# Shaping a nanobody against a bacterial 6-carboxy-5,6,7,8-tetrahydropterin synthase

A valine with its backbone open to hydrogen bonding marks the centre of this site on bacterial 6-carboxy-5,6,7,8-tetrahydropterin synthase. It lies in a short strand, flanked by helices rich in charged residues, and the starting nanobody lays its third complementarity-determining region (CDR3) along that strand. Nothing here has been assayed: all structures and effects on binding are a model's predictions.

Target sequence: MYISTKRFTGYPCTHRQWRDEGHCRFVHGYSREFSFWFKAKTLDEKGWVMDFGGFKEFKTFLDDTFDHTFLANADDPELPLFEEMHKKGIVKLRVLESVGMEGTSKFLHQKMNEYLDKKTGGRVYCFRVETRENEKNSGLYEEDKSGFSAV

Starting nanobody: QVQLQESGGGLVQAGGSLRLSCAASGRTFSDYVMGWYRQAPGKEREFVATIFRSGVTFYADSVKGRFTISRDNAKNTVYLQMNSLKPEDTAVYYCAAFNVLVGDRSVGSSGGIDYWGQGTQVTVSS

Residues are numbered sequentially along each chain, without an antibody numbering scheme, and belong to the nanobody unless marked as the target's. Each round edits the working design, the best one so far.

## Round 1: Phe58 to Arg, Gly103 to Ala, Asp104 to Thr

These edits are predicted to impair binding severely. In the starting design, Phe58 of CDR2 rests on target Leu79, while in CDR3 Gly103 pairs backbones with target Leu93 and Asp104 grazes target His86. The variant cannot be placed reliably, so no single edit can be blamed.

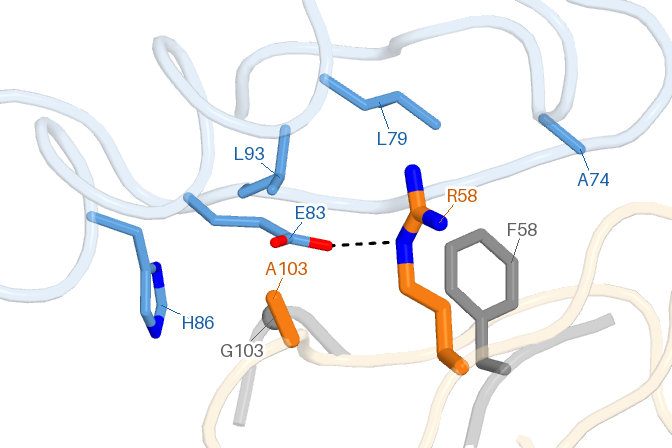
Phe58 to Arg and Gly103 to Ala near target Leu79, Glu83 and Leu93, with old side chains gray, new ones orange and target residues blue. These views use one predicted model apiece and draw its polar contacts as dashes; only those that persist from model to model count as bonds in the text.

## Round 2: Asp31 to Lys, Arg53 to Phe, Phe58 to Ala

This combination is predicted to diminish binding sharply. It alters the contacts of Asp31 in CDR1 with target Gln110, Arg53 in CDR2 with target Glu97, and Phe58 with target Leu79. Removing a positive charge beside a glutamate may contribute, but the new pose is too uncertain to tell.

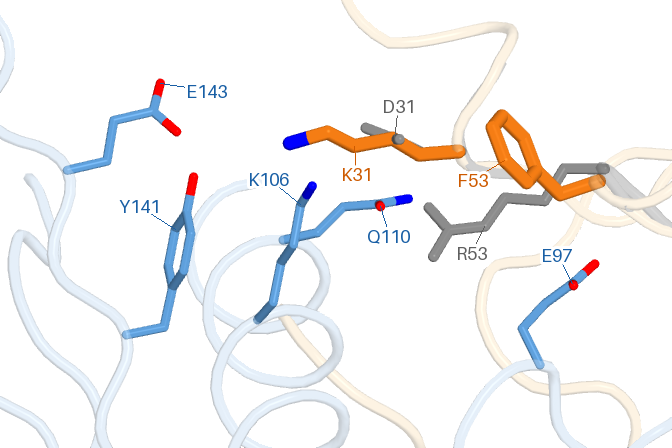
Arg53 to Phe and Asp31 to Lys, laid onto the earlier pose near target Glu97, Lys106 and Gln110.

## Round 3: Asp104 to Gln, Ser110 to Phe, Ile113 to His

Together, these CDR3 edits are predicted to impair binding greatly. Asp104 and Ser110 only brush the target, whereas Ile113 lies against target Phe61 and Lys111. A polar histidine might suit that spot poorly, or the phenylalanine might crowd its neighbours; no dependable structure settles the matter.

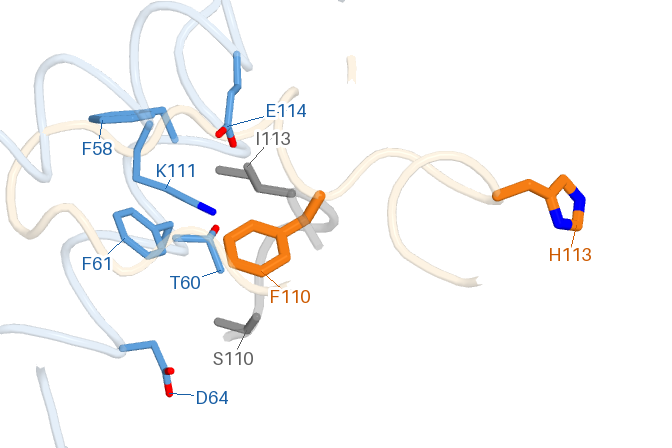
Ser110 to Phe and Ile113 to His, laid onto the earlier pose near target Phe61, Asp64 and Lys111.

## Round 4: Val100 to Leu

Lengthening this CDR3 side chain is predicted to diminish binding. Val100 sits among target Arg94, Leu96 and Phe107. Leucine is also hydrophobic, and without a trustworthy pose the loss in this background goes unexplained. The starting nanobody remains the working design.

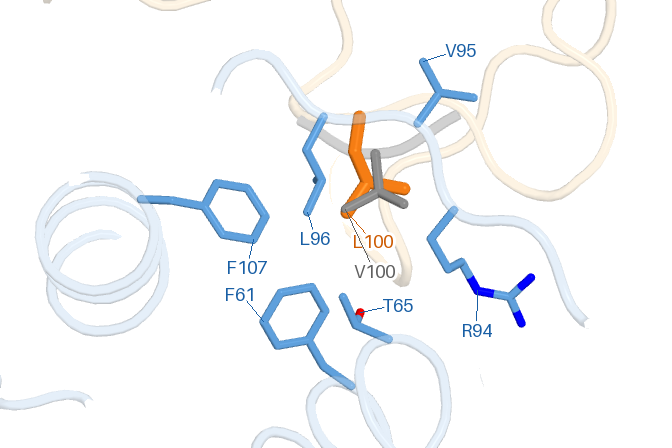
Val100 to Leu beside target Arg94, Leu96 and Phe107.

## Round 5: Asn99 to Leu, Gly103 to Ala, Gly108 to Tyr

These CDR3 edits are predicted to improve binding, and all are carried forward. Leu99 gives up the asparagine's hydrogen bond to target Lys111 but lies against target Phe107, Gln110 and Lys111. Ala103 keeps the backbone pairing with target Leu93, packs there, and both touches and hydrogen-bonds to target His86. Where Gly108 has no lasting contact, Tyr108 covers target Val95 and Glu83 and hydrogen-bonds to the latter.

Elsewhere, Asp114 gains a salt bridge to target Lys111. Burying more nonpolar surface plausibly explains the gain, though the credit cannot be divided.

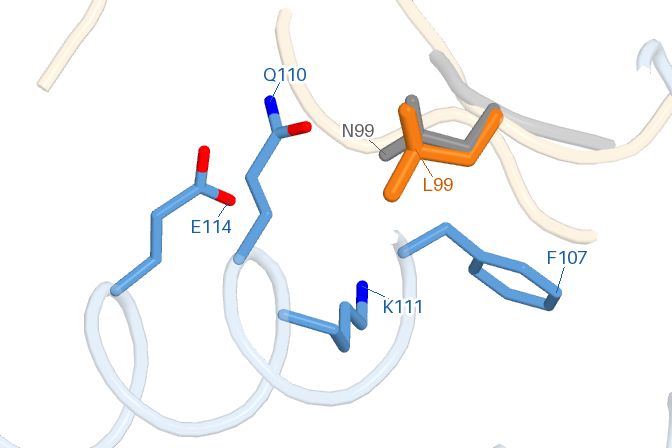
Asn99 to Leu beside target Phe107, Gln110 and Lys111.

## Round 6: Leu101 to Val, Arg105 to Met, Asp114 to Ser

This set of CDR3 edits is predicted to diminish binding markedly. Val101 preserves the backbone bond to target Val95 but loses the leucine's packing there. Met105 drops the arginine's faint contacts, and Ser114 trades the salt bridge with target Lys111 for a hydrogen bond to target Glu114. Lost packing and lost charge pairing may both matter.

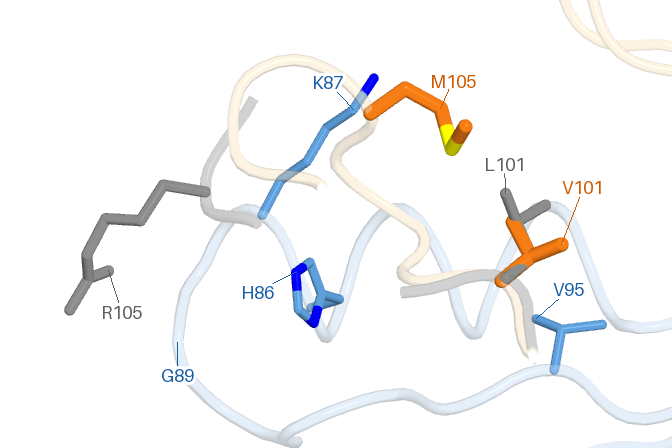
Leu101 to Val and Arg105 to Met near target His86, Lys87 and Val95.

## Round 7: Arg105 to Phe

An aromatic ring here is predicted to impair binding. Arg105 only skims target His86 and Lys87, and Phe105 scarcely reaches target Glu83, but the pose shifts. Tyr108 now meets target Asp64, while Leu99 and Leu101 lose some packing and Ala103 loses its bond to target His86. The arginine may therefore help position the loop.

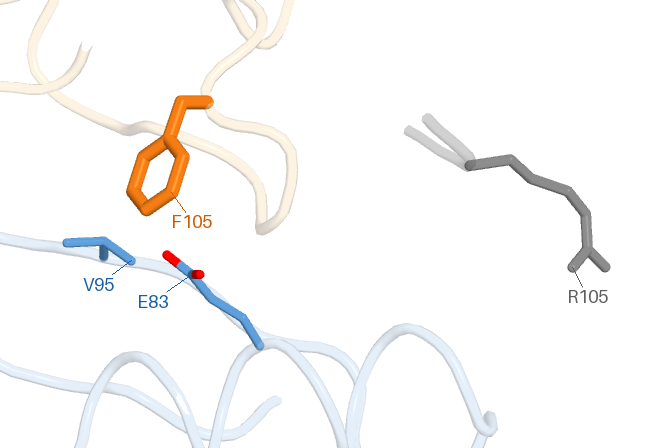
Arg105 to Phe near target Glu83 and Val95, with the old binder laid onto the new pose.

## Round 8: Arg105 to Lys, Tyr108 to Asp, Asp114 to Lys

The trio is predicted to impair binding heavily, and no credible pose emerges. Judging from the working design, Asp108 would replace the ring on target Glu83 with a like charge, and Lys114 would face target Lys111. Repulsion at either place is a reasonable inference.

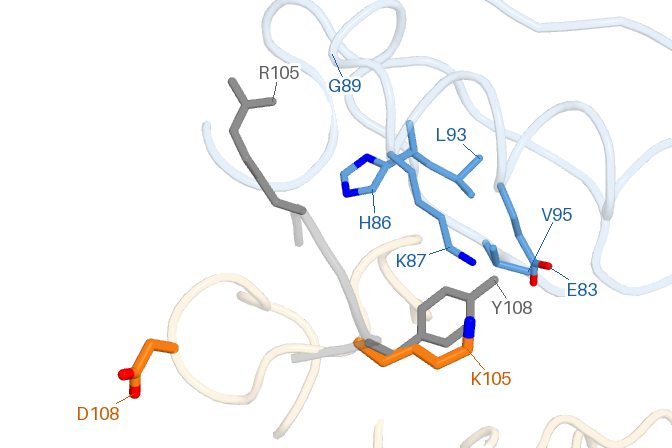
Tyr108 to Asp and Arg105 to Lys, laid onto the earlier pose near target Glu83, Lys87 and Val95.

## Round 9: Phe58 to Arg, Val102 to Ile, Gly111 to Arg

This combination is predicted to boost binding and becomes the working design. Arg58 retains the contact with target Leu79 and adds a salt bridge to target Glu83. In CDR3, Ile102 leans on target Arg94 as valine does, while Arg111, replacing an unengaged glycine, pairs with target Asp64 despite the like charge of target Arg94 nearby.

The new charge pairs may outweigh some packing lost by Phe52 and Val100. Arg58 also appears in round 1, so a losing combination does not condemn each of its members.

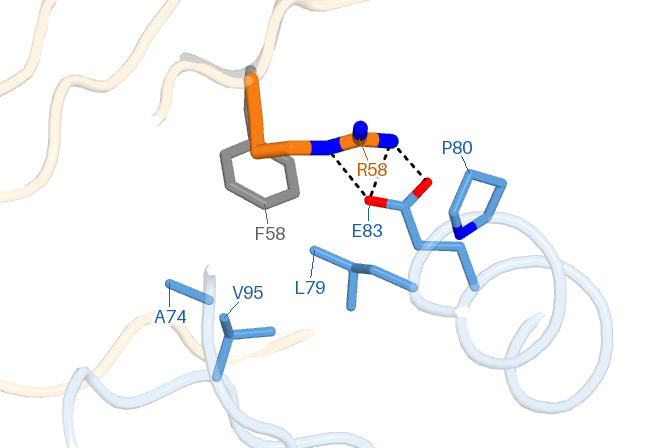
Phe58 to Arg beside target Ala74, Leu79 and Glu83.

## Round 10: Phe52 to Leu

This CDR2 edit is predicted to diminish binding. Phe52 spans target Ala74, Val95 and Glu97, whereas leucine misses the valine, and Val56 also loses touch with target Ala74. The ring's reach seems to suit this patch.

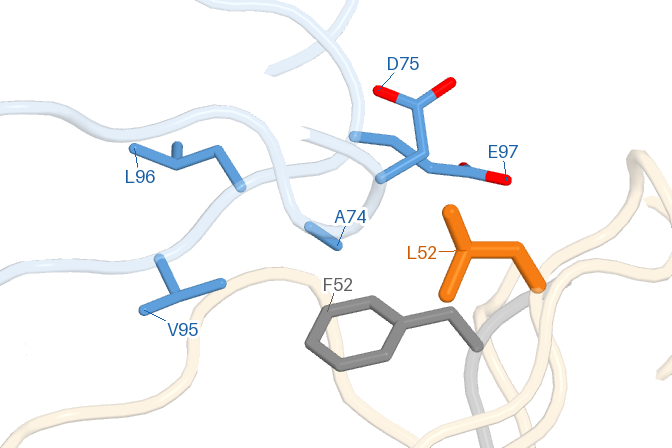
Phe52 to Leu beside target Ala74, Val95 and Glu97.

## Round 11: Phe52 to Leu, Asp104 to Tyr, Tyr115 to Phe

Jointly, these edits are predicted to impair binding severely. In the working design, Asp104 makes a backbone hydrogen bond to target His86, and Tyr115 just reaches target Glu114. The loss exceeds that of Leu52 alone, suggesting a further cost from the CDR3 edits, but an unreliable pose hides the cause.

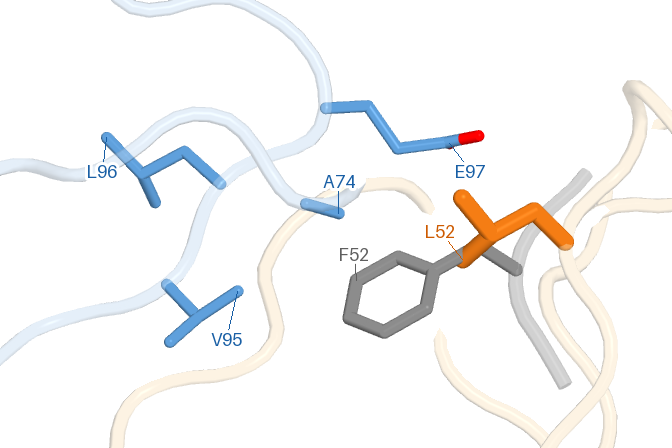
Phe52 to Leu among target Ala74, Val95, Leu96 and Glu97.

## Round 12: Tyr32 to Arg, Leu99 to Asn, Asp114 to Trp

These edits are predicted to diminish binding greatly. In CDR1, Arg32 replaces the tyrosine's hydrogen bond to target Glu114 with a salt bridge. Asn99 stays on target Phe107 and hydrogen-bonds to target Gln110, but packs less widely. Trp114 spreads over target Phe58, Lys111, Glu114 and Tyr115 at the expense of the aspartate's salt bridge. The new contacts apparently cannot make up for those surrendered.

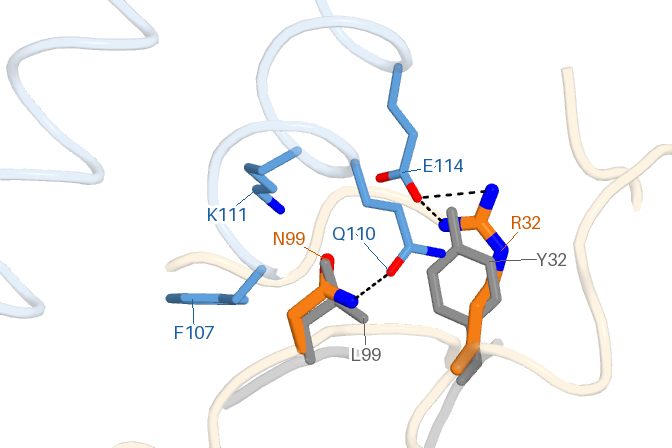
Leu99 to Asn and Tyr32 to Arg near target Phe107, Gln110 and Glu114.

## Round 13: Tyr32 to Ser

On its own, this edit is predicted to impair binding sharply. Serine keeps a hydroxyl, but loses the hydrogen bond to target Glu114 and only grazes target Gln110. The tyrosine ring probably serves to hold its hydroxyl within reach of the glutamate.

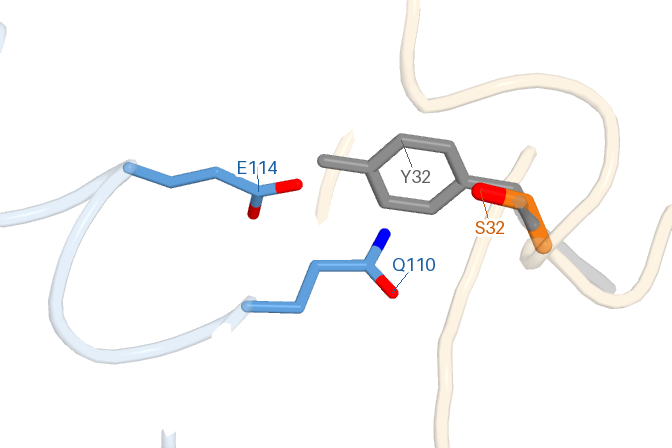
Tyr32 to Ser beside target Gln110 and Glu114.

## Round 14: Arg53 to Ser, Arg58 to Phe, Leu99 to Asn

Binding is predicted to stay about the same, and the working design stands. Ser53 exchanges a salt bridge with target Glu97 for a hydrogen bond and keeps the backbone bond. Phe58 forfeits the bridge to target Glu83 but covers target Ala74, Leu79 and Val95, while Asn99 trades some packing for a bond to target Gln110. Gains and losses appear to cancel.

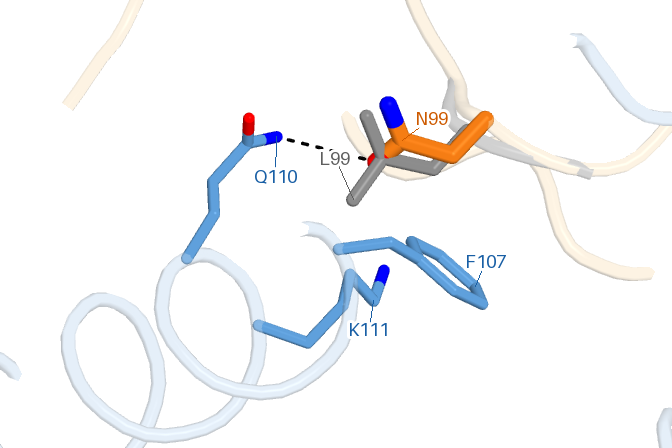
Leu99 to Asn beside target Phe107, Gln110 and Lys111.

## Round 15: Val100 to Leu

Lengthening this side chain is predicted to improve binding, and the edit is kept. Val100 at this stage rests only on target Arg94 and Leu96; leucine holds both and also reaches target Thr65 and Phe107. The contrast with round 4 suggests that the intervening edits seat the loop differently, leaving space for leucine to fill.

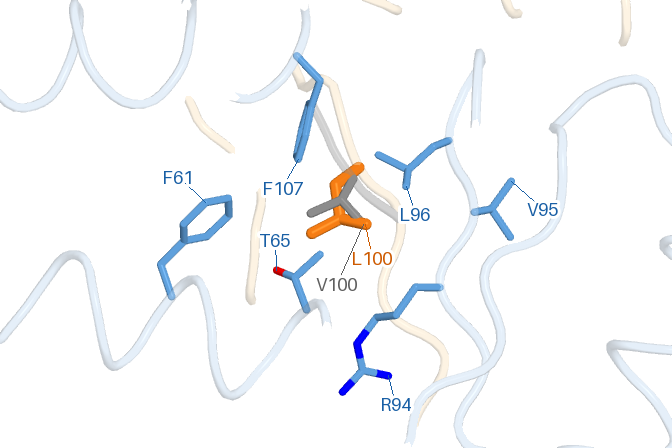
Val100 to Leu among target Thr65, Arg94, Leu96 and Phe107.

## Round 16: Tyr32 to Thr, Phe52 to Trp, Leu101 to Phe

The trio is predicted to diminish binding steeply, and its placement is uncertain. Threonine is probably too short to reach target Glu114 as Tyr32 does. Phe52 and Leu101 both meet target Val95, so enlarging them may also crowd the strand.

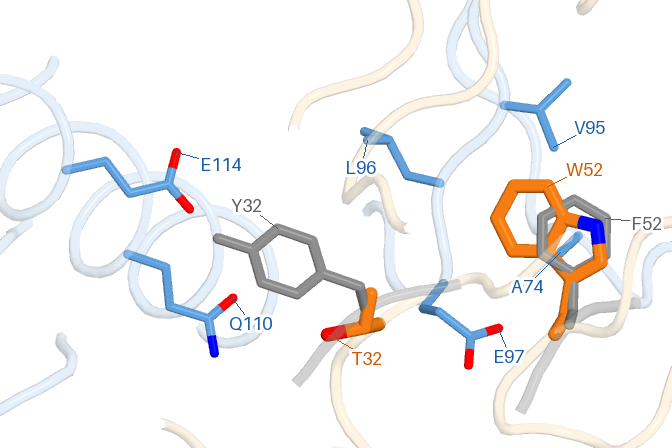
Phe52 to Trp and Tyr32 to Thr, laid onto the earlier pose near target Val95, Glu97 and Glu114.

## Round 17: Leu99 to Asp

An acid here is predicted to impair binding severely. Leu99 lies against target Phe107, Gln110 and Lys111, while the variant yields no convincing pose. Since neutral asparagine is tolerated in round 14, the likely cost is burying a charge beside the aromatic ring, even with a lysine nearby.

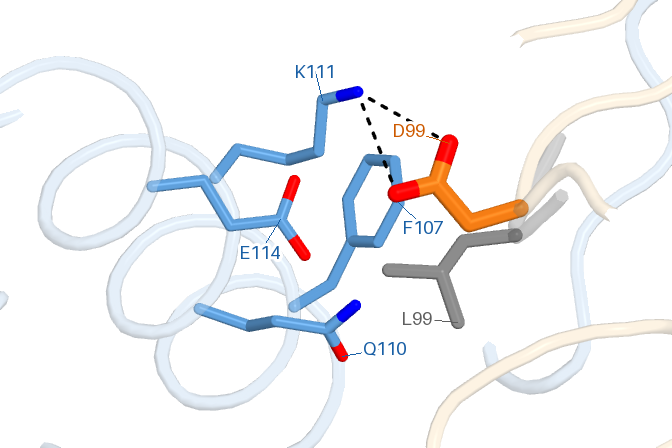
Leu99 to Asp beside target Phe107, Lys111 and Glu114.

## Round 18: Ser54 to Ala, Val107 to Glu, Arg111 to His

These edits are predicted to leave binding essentially unchanged and are not adopted. Positions 54 in CDR2 and 107 in CDR3 have little or no contact before or after. His111 loses the salt bridge to target Asp64 but also eases the like-charge encounter with target Arg94, which may compensate.

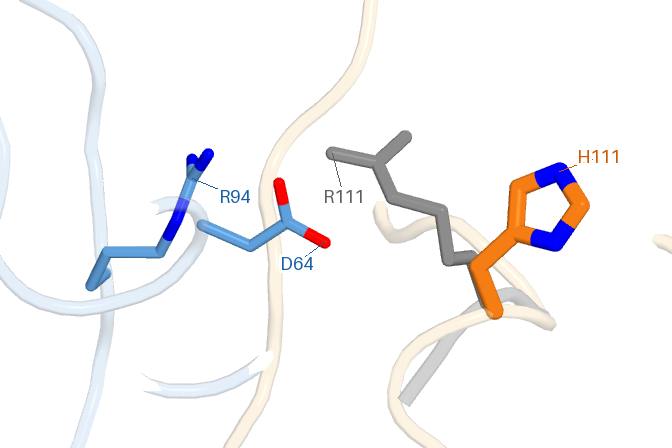
Arg111 to His beside target Asp64 and Arg94.

## The final design and what the target favors

The best design overall comes from round 15 and is predicted to bind far better than the start. It carries Phe58 to Arg, Asn99 to Leu, Val100 to Leu, Val102 to Ile, Gly103 to Ala, Gly108 to Tyr and Gly111 to Arg.

Final nanobody: QVQLQESGGGLVQAGGSLRLSCAASGRTFSDYVMGWYRQAPGKEREFVATIFRSGVTRYADSVKGRFTISRDNAKNTVYLQMNSLKPEDTAVYYCAAFLLLIADRSVYSSRGIDYWGQGTQVTVSS

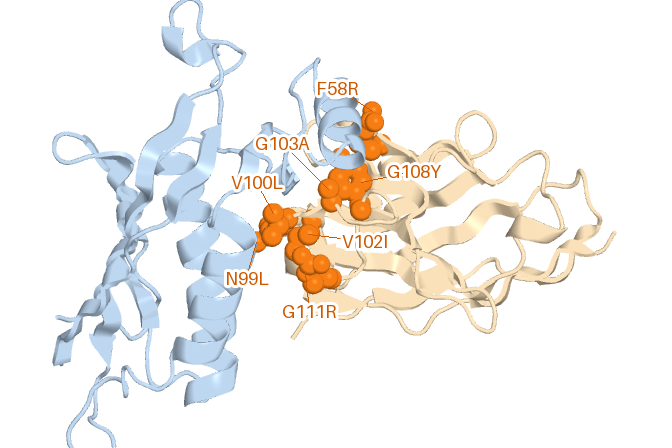
The final complex, with the target pale blue, the binder pale orange and side chains that differ from the start as orange spheres.

The predictions favor a CDR3 whose backbone pairs with target Val95 and Leu93 through positions 101 and 103, within a nonpolar run from Leu99 to Ala103. Leucine at 100 is favored only with the other retained edits in place. Aromatic residues flank this core: Tyr32 reaches target Glu114, Phe52 covers target Val95, and Tyr108, never tested alone, meets target Glu83.

Around the rim, the favored design matches charges, setting Arg53, Arg58 and Arg111 against target Glu97, Glu83 and Asp64, and Asp114 against target Lys111. Those arginines appear replaceable in some combinations, whereas every variant lacking Asp114 fares much worse, though always alongside other edits. The predictions argue most directly against a short side chain at 32, a smaller one at 52, a negative charge at 99, and phenylalanine in place of Arg105.